Q: The target is a methylated-DNA-[protein]-cysteine S-methyltransferase DNA binding domain-containing protein from Gammaproteobacteria.

Target sequence: MNNTFDRFCLVLSQLPKGYVCSYGHLAKLAGLGGPRQSSQLLKHLPSDSTLPWYRVVNAQGKLADFVGADKQRLLLEAEGITFTSAGYIPRHYFL

Starting nanobody, numbered sequentially: EVQLVESGGGLVQAGGSLRLSCVASGITVSGRSMAWYRQPPGNERDWVATILRKKTLYADSVKGRFTVSRDNAKNTLYLQMNSLEPEDTATYYCWDFSSDIWGQGTLVTVSS

The predicted pose of the binder on its target:
Amino acid sequence: MNNTFDRFCLVLSQLPKGYVCSYGHLAKLAGLGGPRQSSQLLKHLPSDSTLPWYRVVNAQGKLADFVGADKQRLLLEAEGITFTSAGYIPRHYFL
Amino acid sequence: EVQLVESGGGLVQAGGSLRLSCVASGITVSGRSMAWYRQPPGNERDWVATILRKKTLYADSVKGRFTVSRDNAKNTLYLQMNSLEPEDTATYYCWDFSSDIWGQGTLVTVSS
Repeated sequence: MNNTFDRFCLVLSQLPKGYVCSYGHLAKLAGLGGPRQSSQLLKHLPSDSTLPWYRVVNAQGKLADFVGADKQRLLLEAEGITFTSAGYIPRHYFL
Repeated sequence: EVQLVESGGGLVQAGGSLRLSCVASGITVSGRSMAWYRQPPGNERDWVATILRKKTLYADSVKGRFTVSRDNAKNTLYLQMNSLEPEDTATYYCWDFSSDIWGQGTLVTVSS
């Protein structure tokens, strides 16, 4: 547990099922410089990672417009998260 | 309403020890993810340590010298600081992950 990536992965693994966390909020728990570093470390996860990358969203609760966004939504819905009609995650799901 | 109140700061000579307290209300500290940060004079807030349910993580600069612990009966998070150096001079803040609430801080000054 001696490098920033290992620390990030441990903290990420602690995010509970059925909840989400913002990039910045996660960064504070992991002792990172900010939300940008959270995003960078998420991109470095192996493609076969079992860590709950999909539980990390922006502070507004909107999923990023990226190739995996549909998969992220499906994974969150499978955990019991209900999106608003506008496509946002209600605040009561945030850690 | 979640509140965190830090105390135990003060003036201490290099090589000395100090224990900071973070008394919580509105939450129970047991099992919660919480952290200590510090802000040196004129500088940005720096991460010091994070306590998770079963693990504690430390910044390299304090590893081996600082220890985080909980007292569930007093609903208090502690930061034990040993072998203090002038570079440890800062205002120390307690932070709760789930509520995203900071305390108001306690000043530690380490003189050479």

A: All structures and binding outcomes here are computed predictions, not measurements.

Q: The binder's Leu52, in CDR2, touches the target's Leu10 and Leu29. True or false: leucine 52 to isoleucine weakens predicted binding.

A: True, it becomes much weaker. Ile52 meets the target's Val11 and Gln14 instead, while the binder's Trp95 and Phe97 lose contacts with target His25. Branching nearer the backbone may disturb the fit.

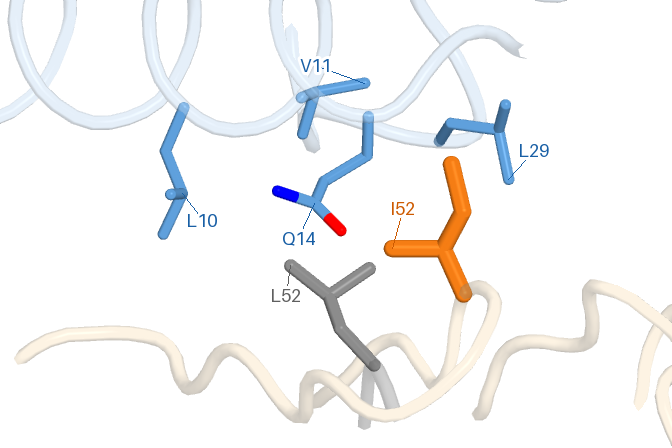
Leucine 52 to isoleucine near target Leu10, Val11, Gln14 and Leu29, with the old side chain gray, the new orange and target residues blue. These views use one predicted model apiece and draw its polar contacts as dashes; the text goes by what most predictions agree on, which may be fewer bonds.

Q: The binder's Asp100, in CDR3, touches target His25 and forms a salt bridge with Lys28. With aspartate 100 to glutamine and leucine 52 to methionine, would the complex be more or less stable?

A: Less stable, in the prediction. The binder docks differently, with Met52 against target Leu95 and Gln100 against Arg7, Leu10 and Val11. Either edit could be responsible.

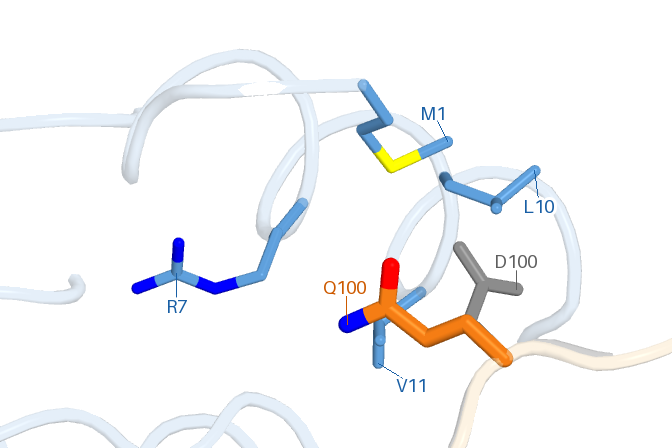
Aspartate 100 to glutamine, with target Arg7, Leu10 and Val11.

Q: Phe97, in CDR3, contacts the target's Leu15, Cys21, His25, Leu29 and Leu95, and its backbone hydrogen-bonds to His25. Is phenylalanine 97 to glutamine expected to increase affinity?

A: No, a large decrease is expected, with no reliable docking. A polar amide probably suits this mostly hydrophobic patch poorly.

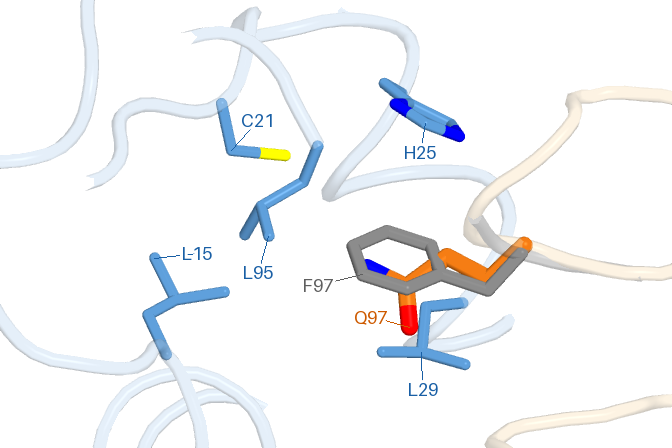
Phenylalanine 97 to glutamine, with target Leu15, Cys21, His25, Leu29 and Leu95.

Q: Is the aspartate 100 to serine mutant, which alters the partner of target His25 and Lys28, predicted to be the better binder?

A: No, it is predicted far worse, and its placement is uncertain. Serine is shorter and uncharged, so it likely cannot complement the lysine.

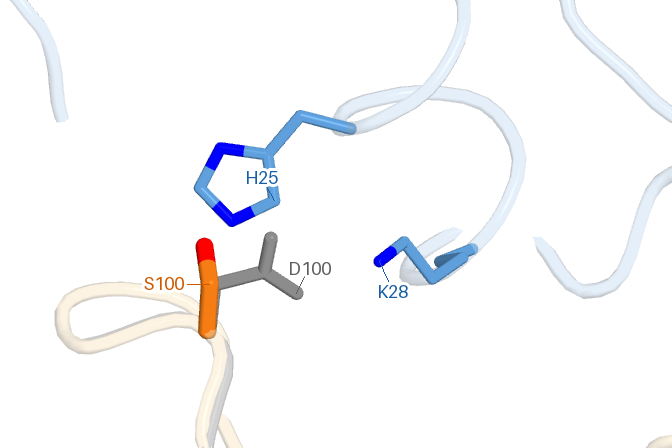
Aspartate 100 to serine, with target His25 and Lys28.

Q: Trp95, in CDR3, lies against the target's His25, Lys28 and Leu29. Does tryptophan 95 to valine retain, exceed or fall short of the starting design's predicted binding?

A: It falls far short, and no dependable complex emerges. Valine is probably too small to span those residues.

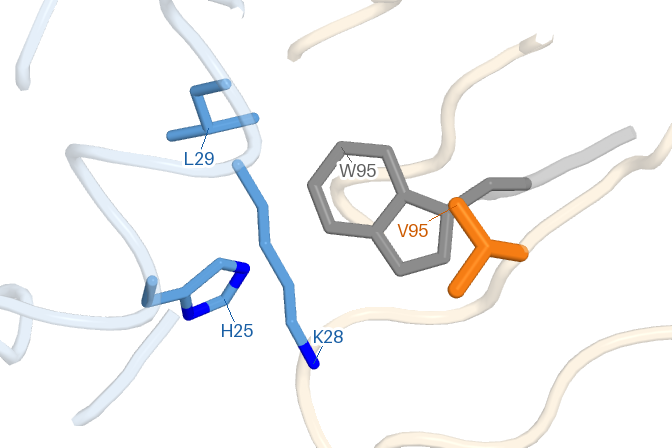
Tryptophan 95 to valine, with target His25, Lys28 and Leu29.

Q: Ser33, in CDR1, also touches target Leu29. True or false: serine 33 to arginine with tryptophan 95 to arginine weakens predicted binding.

A: True, greatly, leaving the binding mode unresolved. Two positive charges near the target's Leu29 and Lys28 may be unfavorable, though losing the tryptophan could be enough.

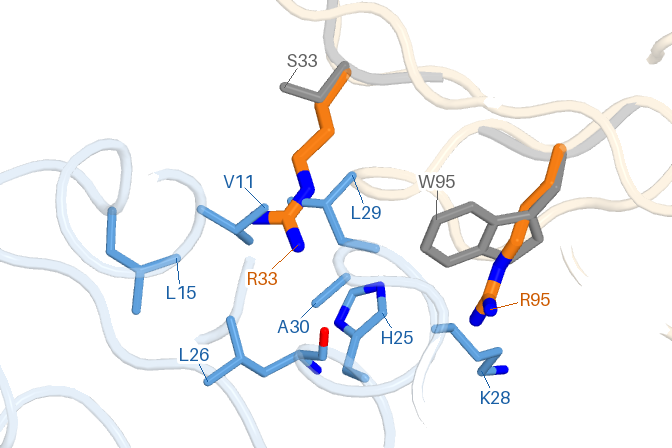
Serine 33 and tryptophan 95, each changed to arginine, with target His25, Lys28 and Leu29.

Q: Ser98, in CDR3, only grazes target Leu95. Would serine 98 to arginine make the complex more or less stable?

A: It is predicted more stable, making this the best design so far. Arg98 rests against Leu95, and the binder's Leu52 gains target Gln14. Arginine's long hydrocarbon stem plausibly covers surface that serine cannot reach.

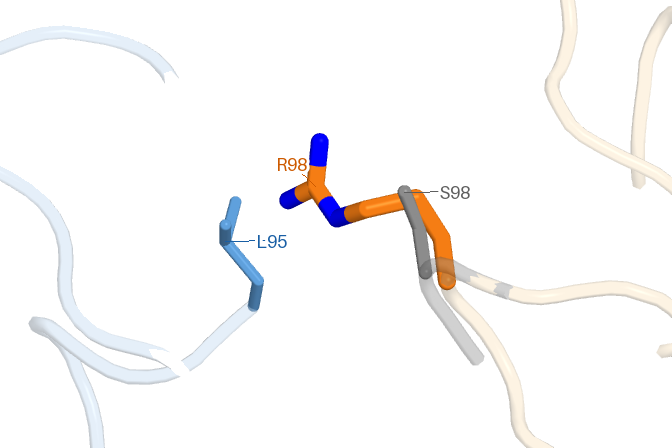
Serine 98 to arginine, with target Leu95.

Q: With Arg98 kept, is tryptophan 95 to tyrosine, beside target His25, Lys28 and Leu29, expected to increase affinity?

A: No, a large decrease is expected. Tyr95 hydrogen-bonds to His25 and touches Lys28, but both it and the binder's Leu52 lose Leu29. The hydrogen bond apparently cannot replace the broader ring's coverage.

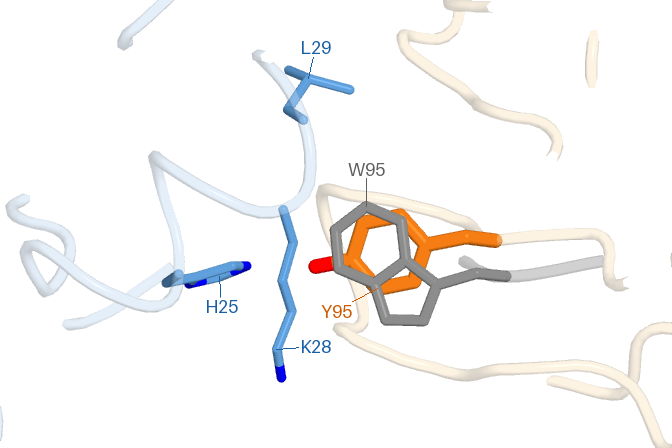
Tryptophan 95 to tyrosine, with target His25, Lys28 and Leu29.

Q: Phe97 now contacts the target's Cys21, His25, Leu29 and Leu95. Is the phenylalanine 97 to valine mutant predicted to be the better binder?

A: Yes, and it becomes the best design so far. Val97 keeps all but Cys21, along with the backbone hydrogen bond. CDR2 gains contacts with target Val11 and Gln14, although Leu52 leaves target Leu29 and the Asp100 salt bridge drops out. A smaller, still hydrophobic residue may let the binder settle more closely.

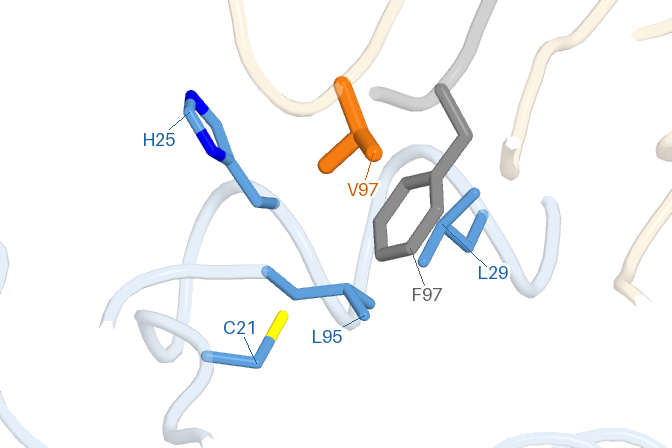
Phenylalanine 97 to valine, with target Cys21, His25, Leu29 and Leu95.

Q: Leu52 now touches target Val11 and Gln14, while its neighbor Arg53 has no lasting contact. Does leucine 52 to phenylalanine with arginine 53 to tyrosine retain, exceed or fall short of the best design so far?

A: Its predicted binding falls short. Phe52 adds target Leu29 and the salt bridge returns, but the binder's Leu57 loses target Arg7 and Val11. Tyr53 finds no steady partner. The bulkier Phe52 may displace Leu57, though neither edit is isolated.

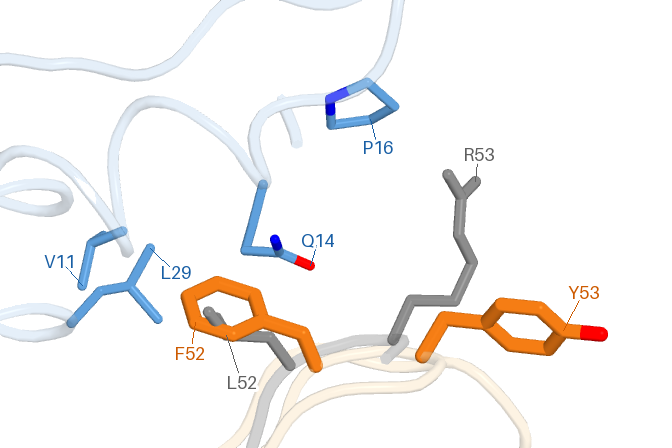
Leucine 52 to phenylalanine and arginine 53 to tyrosine, with target Val11, Gln14 and Leu29.

Q: True or false: tryptophan 95 to isoleucine, at the contact with target His25, Lys28 and Leu29, weakens predicted binding.

A: True, by a wide margin. Ile95 reaches only Lys28. Despite some gains elsewhere, the binder's Val97 loses target Leu95, and Arg98 loses a hydrogen bond to the backbone of target His92. Hydrophobicity without tryptophan's breadth seems insufficient.

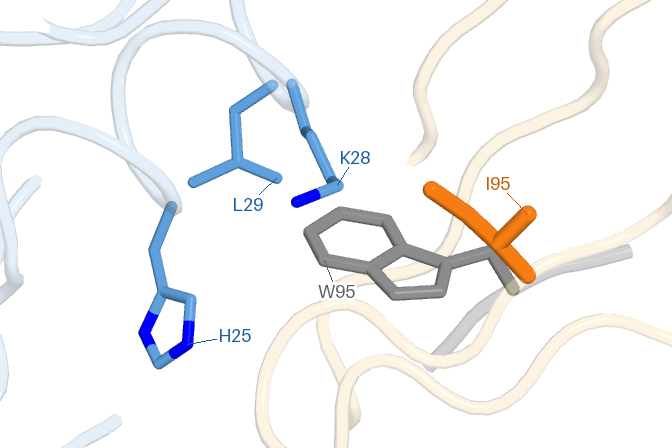
Tryptophan 95 to isoleucine, with target His25, Lys28 and Leu29.

Q: Ser33 touches target Leu29, and Arg53 has no regular partner. Would serine 33 to phenylalanine with arginine 53 to tyrosine make the complex more or less stable?

A: More stable, by prediction, so both edits enter the best design so far. Phe33 spans the target's Gln14, Leu29 and Leu95, while Tyr53 makes no persistent contact. The ring plausibly fills space left by serine, but the credit cannot be divided.

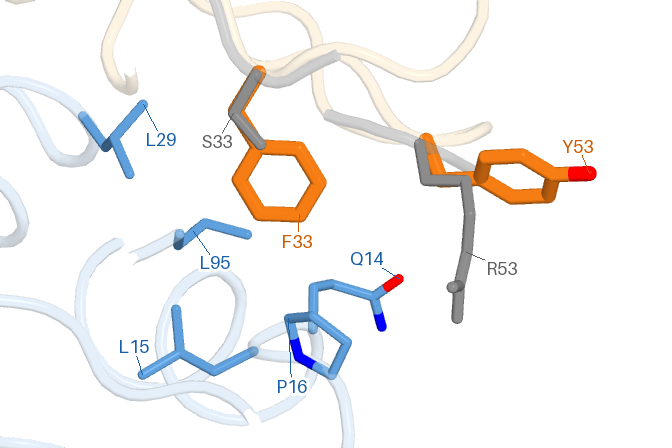
Serine 33 to phenylalanine and arginine 53 to tyrosine, with target Gln14, Leu29 and Leu95.

Q: In CDR2, Thr50 touches target Leu29 and hydrogen-bonds to its backbone, while Leu57 contacts target Arg7 and Leu10. Is threonine 50 to lysine with leucine 57 to aspartate expected to increase affinity?

A: No, a steep drop is expected, with no convincing docking. Both edits put charges beside target leucines, where shedding water is probably costly.

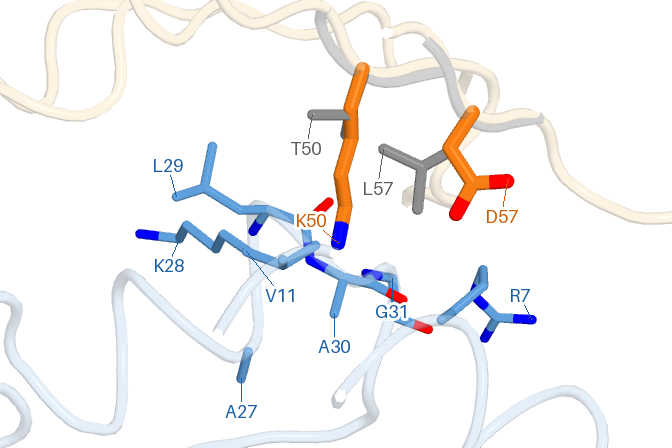
Threonine 50 to lysine and leucine 57 to aspartate, with target Arg7, Val11 and Leu29.

Q: Arg98 touches target Leu95 and now hydrogen-bonds to the backbone of Phe94. Is a mutant combining arginine 98 to glycine with leucine 57 to phenylalanine, beside target Arg7 and Leu10, predicted to bind better?

A: No, far worse, and it cannot be placed reliably. Glycine removes the side chain and may loosen CDR3, while phenylalanine may crowd the target. Either could account for it.

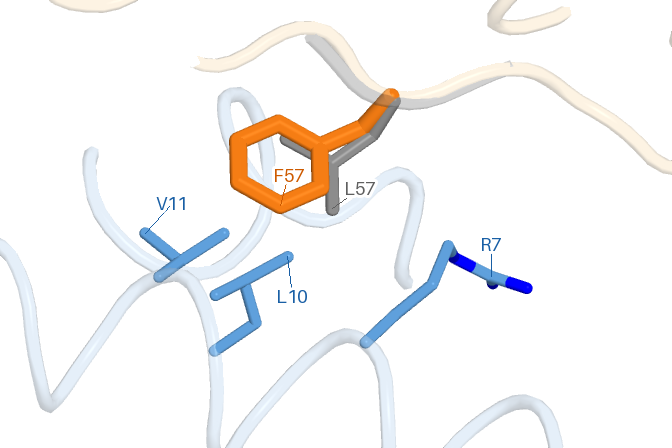
Leucine 57 to phenylalanine, with target Arg7, Leu10 and Val11.

Q: Asp100 again touches target His25 and pairs with Lys28. Does aspartate 100 to threonine with arginine 98 to proline, beside target Phe94 and Leu95, retain, exceed or fall short of the best design so far?

A: It falls far short in predicted binding. The binder shifts: Pro98 only brushes target Gln14 and Pro16, Thr100 meets Pro16 and Tyr19, and the binder's Tyr37 loses its hydrogen bond to the backbone of target Lys28. Together, the edits probably unseat CDR3.

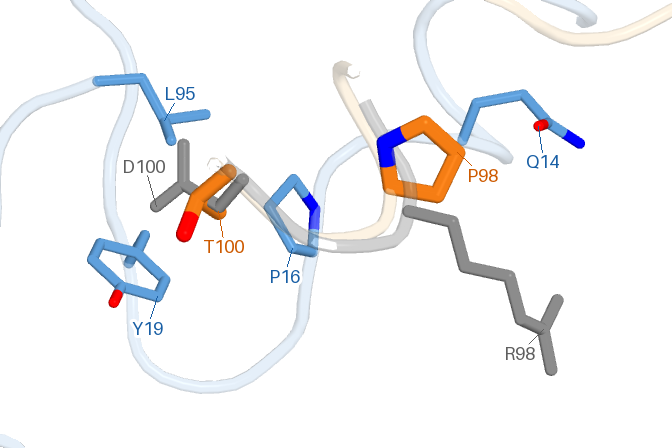
Arginine 98 to proline and aspartate 100 to threonine, with target Gln14, Pro16, Tyr19 and Leu95.

Q: True or false: aspartate 100 to arginine, next to target His25 and Lys28, weakens predicted binding.

A: True, markedly. Arg100 hydrogen-bonds to target Tyr19 and touches Leu95, which the binder's Val97 and Arg98 both lose. Repulsion from Lys28 may redirect it.

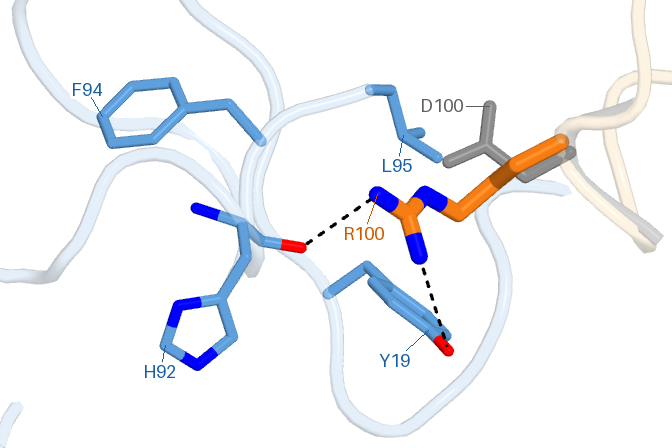
Aspartate 100 to arginine, with target Tyr19 and Leu95.

Q: Which design is best overall?

A: The one carrying serine 33 to phenylalanine, arginine 53 to tyrosine, phenylalanine 97 to valine and serine 98 to arginine. It is predicted to bind far better than the start, with a confidently modelled interface.

Final sequence: EVQLVESGGGLVQAGGSLRLSCVASGITVSGRFMAWYRQPPGNERDWVATILYKKTLYADSVKGRFTVSRDNAKNTLYLQMNSLEPEDTATYYCWDVRSDIWGQGTLVTVSS

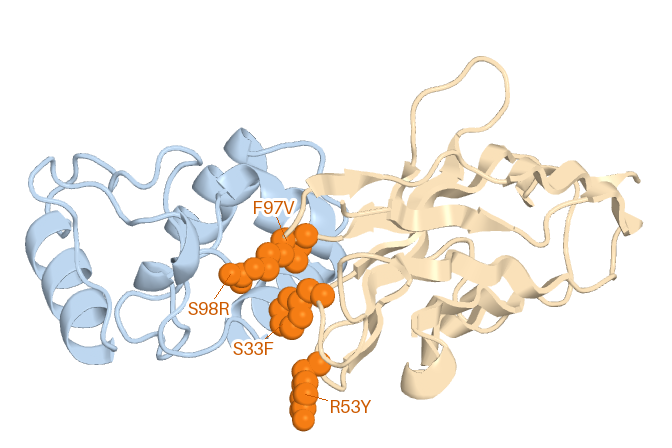
The final complex, with the target pale blue, the binder pale orange and the changed side chains as orange spheres.

Q: What does this target want from a binder?

A: The predictions favor hydrophobic coverage of the target's His25, Lys28, Leu29 and Leu95. On the binder, that means a broad tryptophan at 95, a compact valine at 97, a long arginine at 98, and phenylalanine at 33, tested only alongside Tyr53. Aspartate suits position 100, facing target Lys28, although one mutant improves without that salt bridge.

The favored designs also keep Leu52 and Leu57 against the target helix running from Arg7 to Gln14, with Thr50 and Tyr37 hydrogen-bonding to the target backbone. The predictions disfavor shrinking Trp95, making 97 polar, putting isoleucine at 52, removing the negative charge at 100, and charging 50 and 57 together.